The target is an LpdD-like chaperone-like domain-containing protein from bacteria.

Target sequence: MQTPPINPETKTIVVKNGEGRYQITLTATLTGNGIIAQLLGGEKPHVGGVVLSVPRPSLTGEGISCDTWILPVPGHKDVEAARPVAEMICRVTQQTTVVAAGIHINQAENWELEIILNNCLAAAREMIDRSHCPKNH

Starting binder sequence: NSEKSFEEMKKILKKLADEAIDEYLANGGTDRSADAMERLAIKIFKELGLKIKSKDERELFDYAVDSLQAAIALRFLLSNNSQ

Structure prediction before any mutation:
């Protein structure tokens, strides 16, 4: 820790989860102080918003919680998927986490939105496992 | 150690998380912070008689918090189709 690092490089993890029009791609770049991620998918990937989560000690118990800021693109709901993803990654890895999200399914039914959200969270869990970051335990 | 039992508990926690969010929103809950979700997860654990002492129990607690965050996000995603 006190010696200079050997040219540390960022590491990028790409996770695909779900099938067909419900496929989600989470692209996460691990940096020296956090994780920068893109959460894209569905039929028309785009930019629908950005979420930032910053770790801090839990106020209600033990372990790590987070504070979250949300910047939606007007008219887009993508931050609703990005928020739980960012908070999960942040709490579990104890890393500042940014998630930019853009997921679109034409005329999505409620059950399709639930599938999409579940795919997003599954992708986040897989990314966390592949990151080898210390866990909140 | 039963892996099937662990996965069955996850299903129970997901169901209870959905129910807890429905009740929370119906009672006028507005705080979506991670701490608010943790408070709901703590209530769920008390109702189930669960403790947070082992690695598995802490993982289940984290799963409960994540499930609550997902459940409330879903409700907001679905509700934004009106207005």
């Amino acid at each position: 820790m006190q010696t200079p690092p050997i040219n540390p490089e960022t590491k990028t993890i790409v996770v695909k989860n779900g099938e067909g029009r419900y496929q989600i791609t989470l692209t996460a770049t691990l940096t020296g102080n956090g994780i920068i991620a893109q959460l894209l998918g569905g039929e028309k990937p785009h930019v629908g918003g950005v979420v930032l989560s910053v770790p801090r000690p839990s106020l209600t118990g033990e372990g790590i919680s987070c504070d979250t800021w949300i910047l939606p693109v007007p008219g887009h709901k993508d931050v609703e998927a990005a928020r739980p993803v960012a908070e999960m990654i942040c709490r579990v890895t104890q890393q500042t986490t940014v998630v930019a999200a853009g997921i679109h399914i034409n005329q999505a039914e409620n059950w399709e939105l639930e599938i999409i959200l579940n795919n997003c969270l599954a992708a986040a869990r897989e990314m966390i496992d592949r990151s080898h970051c210390p866990k909140n335990h | 150690n039963s892996e099937k039992s662990f996965e069955e508990m996850k299903k129970i926690l997901k169901k209870l998380a959905d129910e807890a969010i429905d009740e929370y929103l119906a009672n006028g809950g507005t705080d979506r912070s991670a701490d608010a979700m943790e408070r709901l997860a703590i209530k769920i654990f008390k109702e189930l008689g669960l403790k947070i002492k082992s690695k598995d129990e802490r993982e289940l607690f984290d799963y409960a918090v994540d499930s609550l965050q997902a459940a409330i996000a879903l409700r907001f995603l679905l509700s934004n189709n009106s207005q």

The structures and binding outcomes here are all predictions, with no experimental measurements behind them.

Modeling suggests that, with Arg32Phe and Leu74Pro, the binder loses much of its affinity for the target. In the starting design, the binder's loop residue Arg32 forms a salt bridge with target Glu80, while its Leu74, in helix 3, rests against target Glu114 and Leu117. The variant cannot be placed reliably on the target. Phenylalanine removes a charge and proline tends to break helices, so either edit could be responsible.

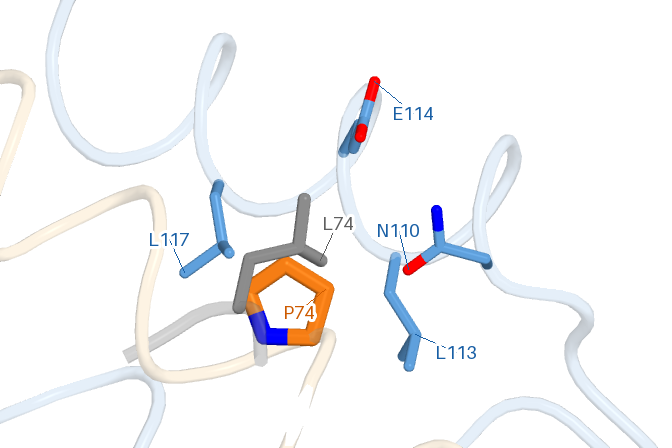
Leu74Pro beside target Asn110, Leu113, Glu114 and Leu117, with the old side chain in gray, the new one in orange and target residues in blue. Throughout, dashed lines are the polar contacts of just the one model drawn; the description keeps to bonds found in a majority of the models.

Should Ala70Leu and Phe76Trp be made in helix 3, recognition of the target is expected to deteriorate. Binder Ala70 only grazes the target, whereas leucine lies against target Leu117, Asn118 and Leu121. Position 76 trades packing on target Glu80 for a backbone hydrogen bond to target Lys77. The added contacts bring no net benefit, perhaps because the larger side chains disturb how the helix sits.

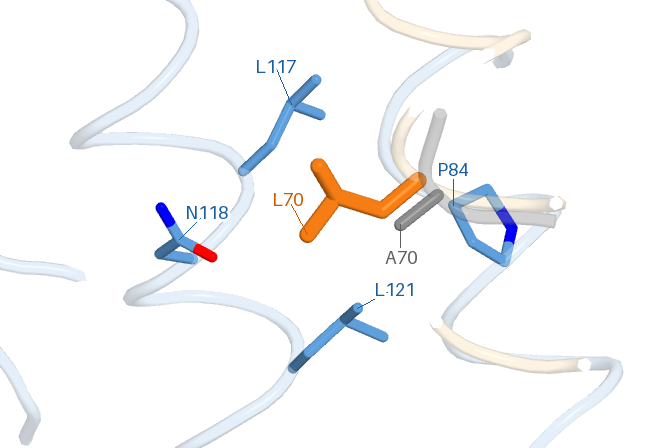
Ala70Leu with target Pro84, Leu117, Asn118 and Leu121.

The binder bearing Asn1Ser and Ala73Ser is predicted to engage the target more tightly than the starting design does. Position 1 makes no lasting target contact in either form, and position 73, in helix 3, touches target Pro84 before and after. Binder Gln69 gains packing against target Arg83 and Pro84, while binder Asn80 loses a backbone hydrogen bond to target Lys77. A small polar residue may suit position 73, though its effect is not isolated. Both edits are kept, making this the parent sequence, the best design so far, on which new edits are made.

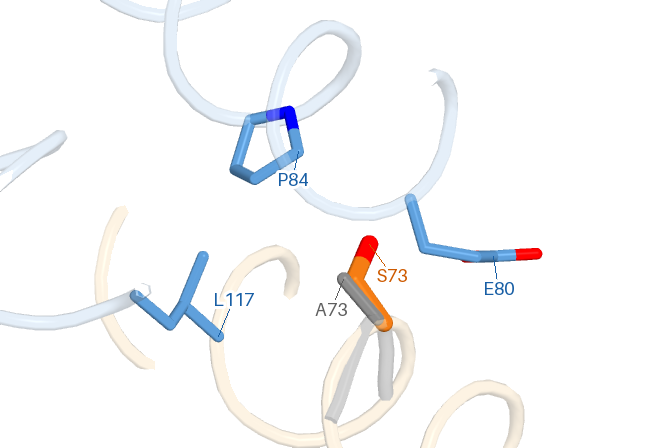
Ala73Ser with target Glu80, Pro84 and Leu117.

With Asp35Tyr and Ser73Arg, modeling suggests a large loss of affinity. In the parent sequence, Asp35 of helix 2 forms a salt bridge with target Arg56, touches target Leu59 and hydrogen-bonds to target Ser65. No dependable binding arrangement emerges for the variant. Tyrosine cannot supply the negative charge, and arginine may be too large for the space beside target Pro84.

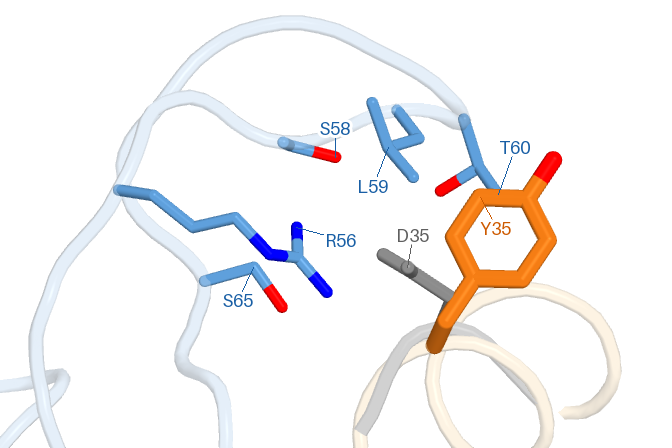
Asp35Tyr, overlaid on the parent's pose, with target Arg56, Ser58, Leu59, Thr60 and Ser65.

If Arg32Phe and Asp66Leu are made, predicted recognition of the target deteriorates sharply. Binder Phe32 keeps the backbone hydrogen bond to target Arg83 but cannot pair with target Glu80. In helix 3, Leu66 still lies against target Met88, but the salt bridge to target Arg91 becomes simple packing. Nonpolar side chains appear to be poor substitutes where the target offers a charged partner.

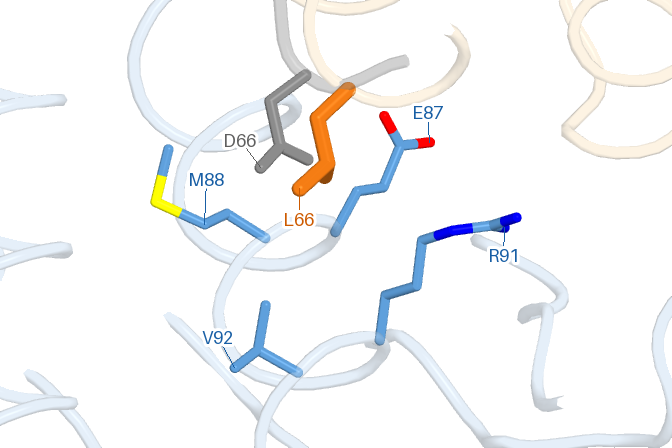
Asp66Leu with target Glu87, Met88, Arg91 and Val92.

The binder bearing Arg32Phe and Asp35Glu is predicted to engage the target far less tightly than the parent sequence does. Position 32 again loses its salt bridge to target Glu80. Binder Glu35 still touches target Leu59, but gives up target Arg56 and Ser65, and binder Glu38 pairs with that arginine instead. Since glutamate keeps the charge, length may also matter at position 35, although Arg32Phe could account for the loss by itself.

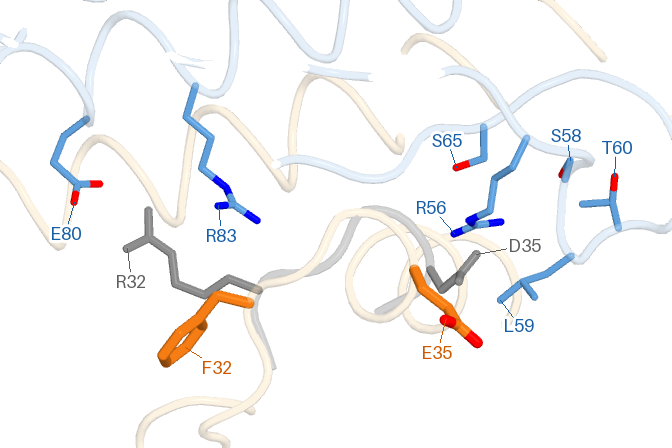
Asp35Glu and Arg32Phe with target Arg56, Leu59, Ser65, Glu80 and Arg83.

Modeling suggests that, upon Arg32Asn and Glu38Gln, the binder loses affinity. Its Asn32 hydrogen-bonds to target Arg83 but lacks the salt bridge to target Glu80. In helix 2, Glu38 of the parent sequence hydrogen-bonds to target Ser58, Thr60 and Ser65; glutamine keeps only Ser58 of these and adds the backbone of target Ile64. Neutral amides seem to replace only part of what the charged groups provide.

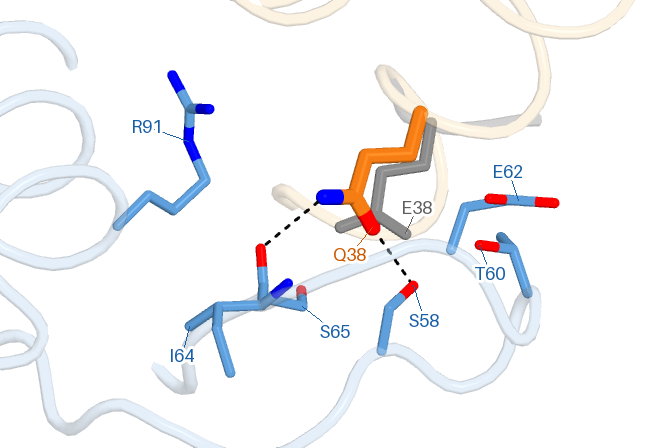
Glu38Gln with target Ser58, Thr60, Ile64 and Ser65.

Should Ser33Tyr and Asn80Trp be made, recognition is expected to deteriorate greatly. In the binder's loop, Ser33 only brushes target Arg83, while tyrosine packs against it and against target Thr68 and Ile70. In helix 3, Trp80 extends the contact with target Lys77 to target Gly75 and His76. Yet binder Asp62 loses its salt bridge to target Arg91, and binder Gln69 slips off target Arg83 and Pro84. The large rings may win their contacts by shifting the binder away from better ones.

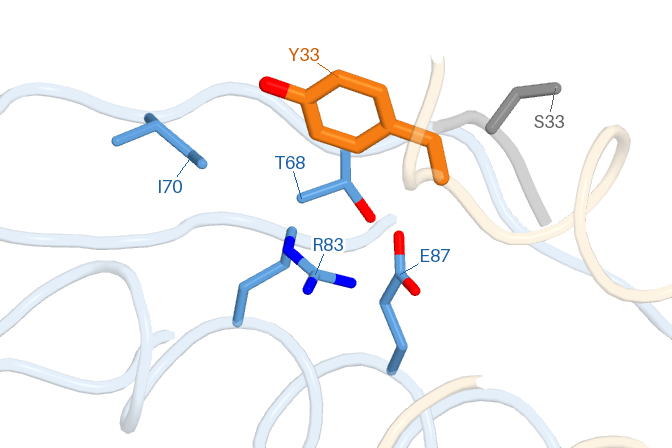
Ser33Tyr with target Thr68, Ile70, Arg83 and Glu87.

The binder bearing Phe76Ile and Leu77Ile is predicted to engage the target about as tightly as the parent sequence does. Both positions lie in helix 3. Ile76 settles against target Glu80, which phenylalanine hardly reaches in the parent sequence. Binder Ile77 keeps leucine's packing on target Glu80 and Leu113 but loses contact with target Lys77. The gains and losses may cancel, and the variant is not carried forward.

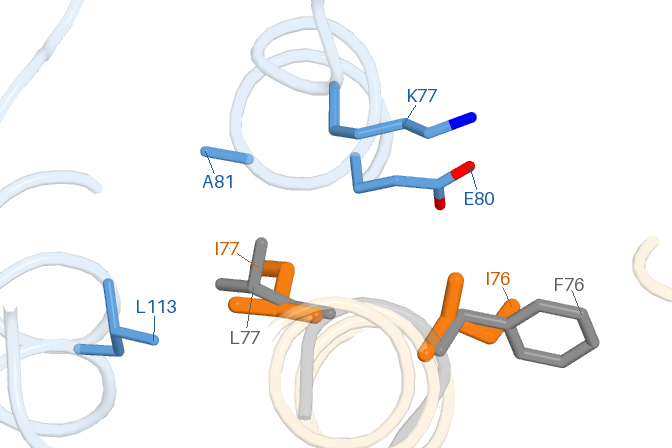
Leu77Ile and Phe76Ile with target Lys77, Glu80, Ala81 and Leu113.

Modeling suggests that, with Phe76Ile and Asn80Glu, the binder gains affinity for the target. Its Ile76 again sits against target Glu80. The binder's own new Glu80 touches target Lys77, as asparagine does, but brings a negative charge near the lysine, which may help even though no salt bridge appears. Elsewhere, binder Arg32 gains packing on target Arg83, and binder Asp35 gains a hydrogen bond to the backbone of target Leu59. Neither edit is tested alone, and both join the parent sequence.

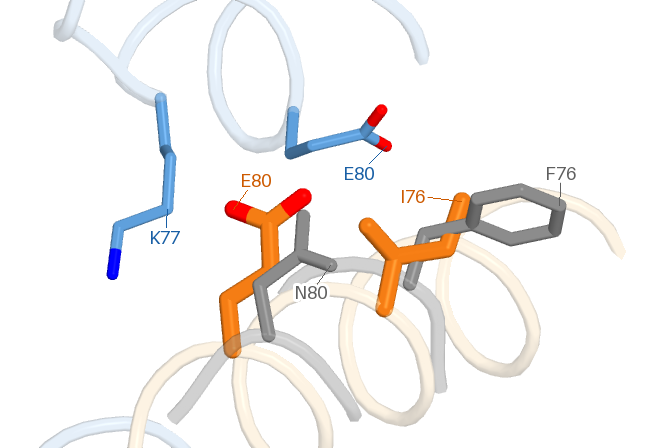
Asn80Glu and Phe76Ile with target Lys77 and Glu80.

If Arg32His and Asp56Lys are made, recognition is predicted to become much poorer. Binder His32 retains the backbone hydrogen bond to target Arg83 but loses the packing there and the salt bridge to target Glu80. Position 56, in helix 3, has no persistent target contact with either side chain. The shorter, mostly neutral histidine is the more obvious suspect, though the charge reversal could act indirectly.

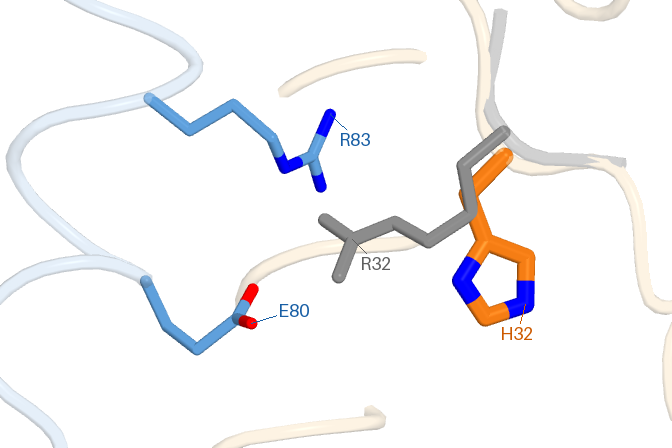
Arg32His with target Glu80 and Arg83.

The binder bearing Ile52Met and Asn81Gly is expected to hold the target less tightly than the parent sequence does. Loop position 52 makes no regular contact before or after. Binder Asn81, near the end of helix 3, hydrogen-bonds to target Asn110 and the backbone of target Ala108, and leans on target Leu113. Glycine loses all of this and may also fray the helix, making it the likelier cause.

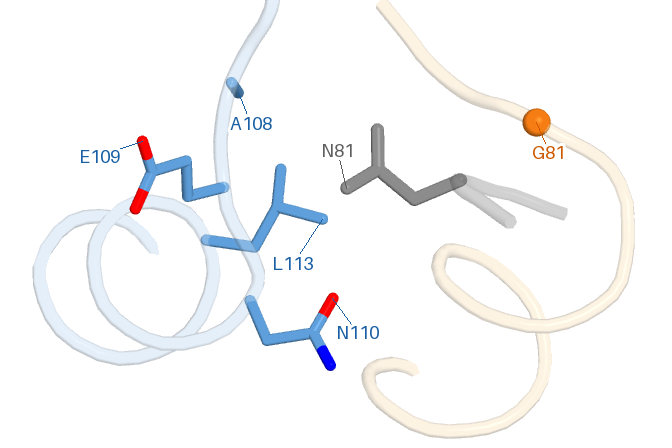
Asn81Gly with target Ala108, Glu109, Asn110 and Leu113.

Upon Glu38Arg and Asp66Ser, modeled affinity falls steeply. In the parent sequence, Glu38 hydrogen-bonds to target Ser58, Thr60 and Ser65, while Asp66 forms salt bridges with target Arg91 and Arg125. The variant's placement is too uncertain to read new contacts from. Arginine probably cannot stand in for a hydrogen-bond acceptor, and serine offers the target's arginines no opposite charge.

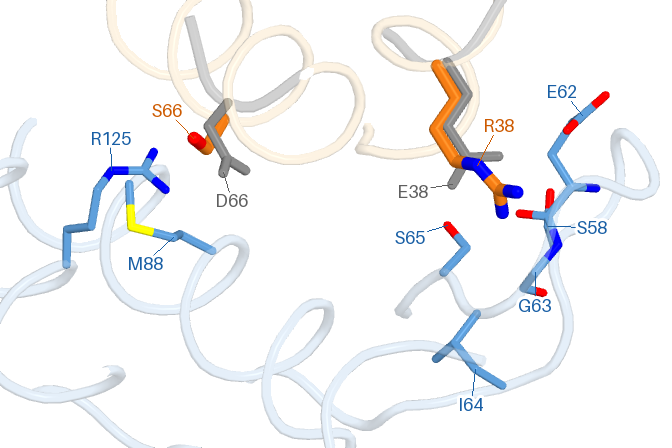
Glu38Arg and Asp66Ser, overlaid on the parent's pose, with target Ser58, Glu62, Ser65, Met88 and Arg125.

Should Ala34Thr and Asp35Leu be made in helix 2, recognition is expected to suffer badly. Threonine turns alanine's glancing contact into hydrogen bonds with target Glu87 and the backbone of target Cys66. Leucine, however, keeps only the packing on target Leu59, with no salt bridge to target Arg56. Binder Glu38 also lets go of target Ser58 and Thr60, suggesting that the new bonds cannot make up for a disrupted polar network.

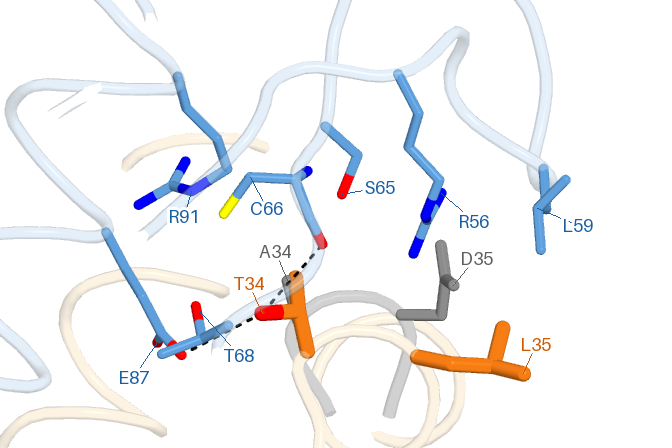
Ala34Thr and Asp35Leu with target Arg56, Leu59, Cys66 and Glu87.

The binder bearing Asp35Asn and Glu38Ser is predicted to engage the target much less tightly than the parent sequence does. These edits remove the helix 2 acids that face target Arg56, Ser58, Thr60 and Ser65, and no trustworthy complex results. Both replacements can still form hydrogen bonds, so polarity alone seems insufficient here without the original charge, reach or both.

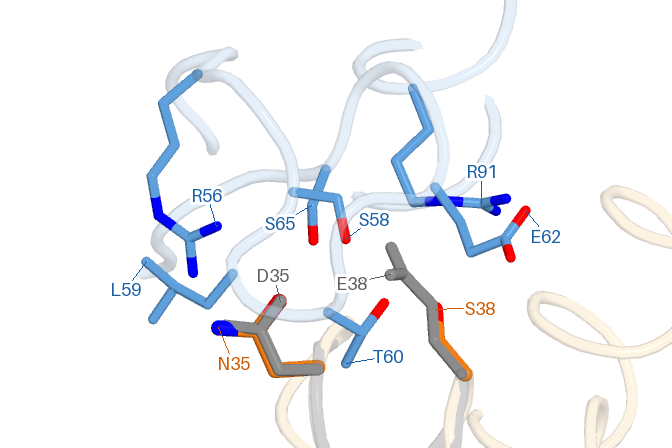
Asp35Asn and Glu38Ser, overlaid on the parent's pose, with target Arg56, Ser58, Leu59, Thr60 and Ser65.

Modeling suggests that Asp62Gly and Leu74Ile, both in helix 3, cost the binder affinity. Glycine removes a salt bridge to target Arg91, and binder Val65 loses its contact with the same arginine. Ile74 keeps leucine's packing on target Glu114 and adds target Leu117. The missing charge pair is a plausible cause, though both new residues also favor a helix less than those they replace.

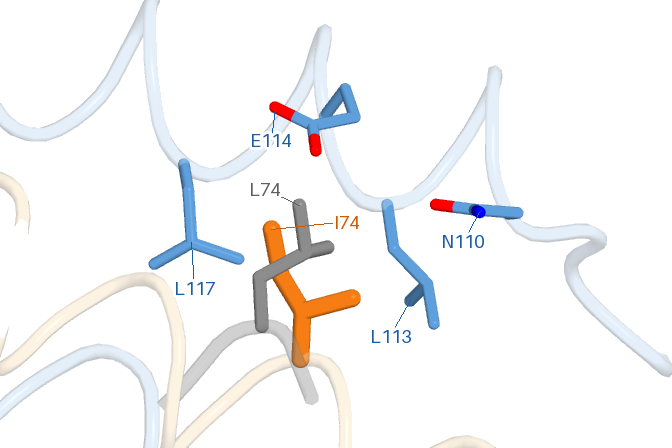
Leu74Ile with target Asn110, Leu113, Glu114 and Leu117.

If Asp66Tyr and Ala70Ile are made, predicted recognition deteriorates severely. Binder Tyr66 stays against target Met88 but forfeits the salt bridges to target Arg91 and Arg125. Binder Ile70 presses on target Leu117 and Leu121, which alanine only skims. As with Ala70Leu, added bulk here accompanies a poorer result, and losing the acid at position 66 probably compounds it.

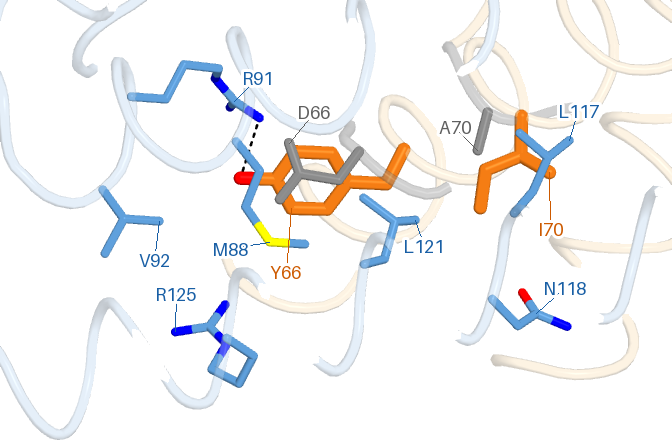
Asp66Tyr and Ala70Ile with target Met88, Arg91, Leu117, Leu121 and Arg125.

The binder bearing Leu74Phe and Leu78Glu is expected to engage the target roughly as tightly as the parent sequence does. In helix 3, Phe74 keeps contact with target Glu114 and spreads onto target Asn110 and Leu113. Binder Glu78 still touches that asparagine but leaves the leucine. The ring may cover what position 78 gives up, and the parent sequence stays unchanged.

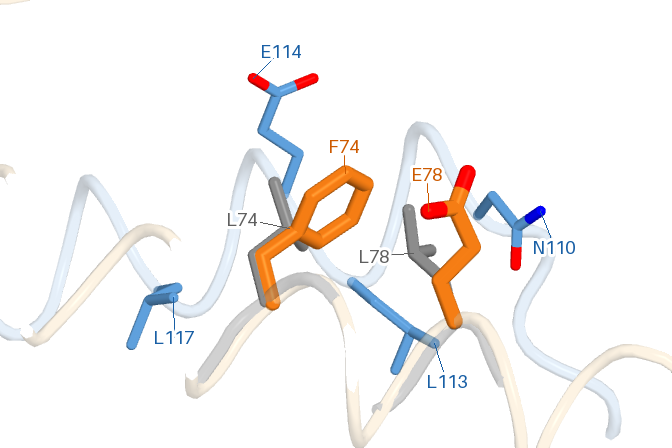
Leu74Phe and Leu78Glu with target Asn110, Leu113, Glu114 and Leu117.

Modeling suggests that, with Glu38Pro and Asp62Thr, the binder loses a great deal of affinity. Proline gives up the hydrogen bonds to target Ser58, Thr60 and Ser65 and may distort helix 2. Threonine replaces the salt bridge to target Arg91 with a faint touch on target Val92. Each edit removes a polar anchor, so both may contribute.

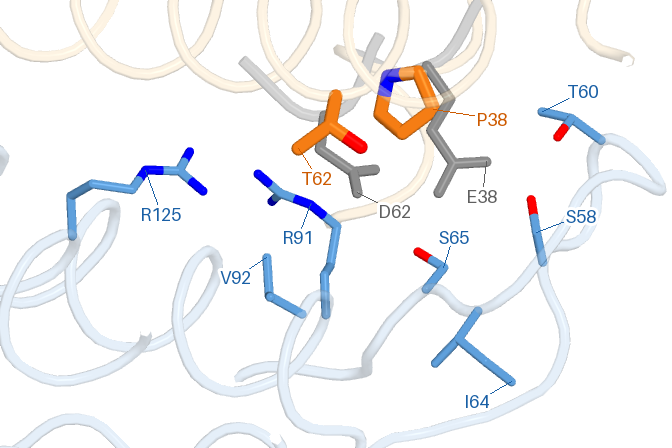
Glu38Pro and Asp62Thr with target Ser58, Thr60, Ser65, Arg91 and Val92.

The best design overall carries Asn1Ser, Ala73Ser, Phe76Ile and Asn80Glu. It is predicted to bind better than the starting design, and its interface is modeled with confidence.

Final binder sequence: SSEKSFEEMKKILKKLADEAIDEYLANGGTDRSADAMERLAIKIFKELGLKIKSKDERELFDYAVDSLQAAISLRILLSENSQ

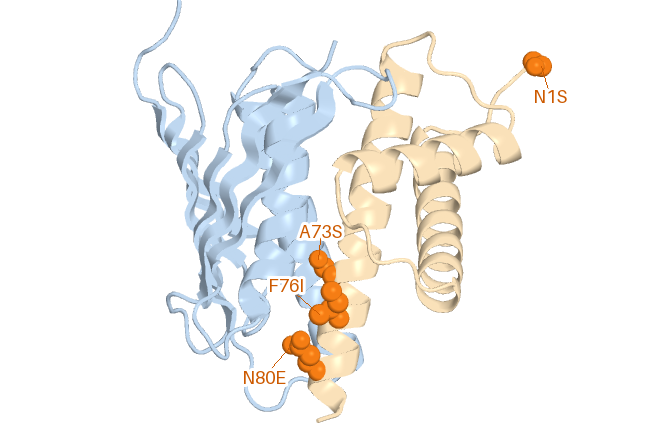
The whole final complex, with the target in pale blue, the binder in pale orange and the side chains that differ from the start as orange spheres.

For this target, the predictions favor a binder anchored by well-placed charges. On the loop and helix 2, that means Arg32 opposite target Glu80, Asp35 opposite target Arg56, and Glu38 among target Ser58, Thr60 and Ser65. On helix 3, it means Asp62 and Asp66 facing target Arg91, with Asp66 also reaching target Arg125. Every variant that changes one of these binder residues fares worse, although the edits come in pairs and their individual weights remain uncertain.

Along the rest of helix 3, the predictions favor small side chains at positions 70 and 73, where the final design has an alanine and a serine that hydrogen-bonds to target Glu80. They also favor isoleucine at 76 together with glutamate at 80, beside target Lys77, and an asparagine at 81 to bond with target Ala108 and Asn110. Binder positions 74, 77 and 78 provide packing and appear more tolerant, accepting phenylalanine, isoleucine and glutamate respectively in the pairs tried.

The changes to avoid, by these predictions, are neutralizing or reversing the anchoring charges, putting proline or glycine at contact positions in the helices, and adding bulky side chains that gain contact at the expense of existing salt bridges and hydrogen bonds.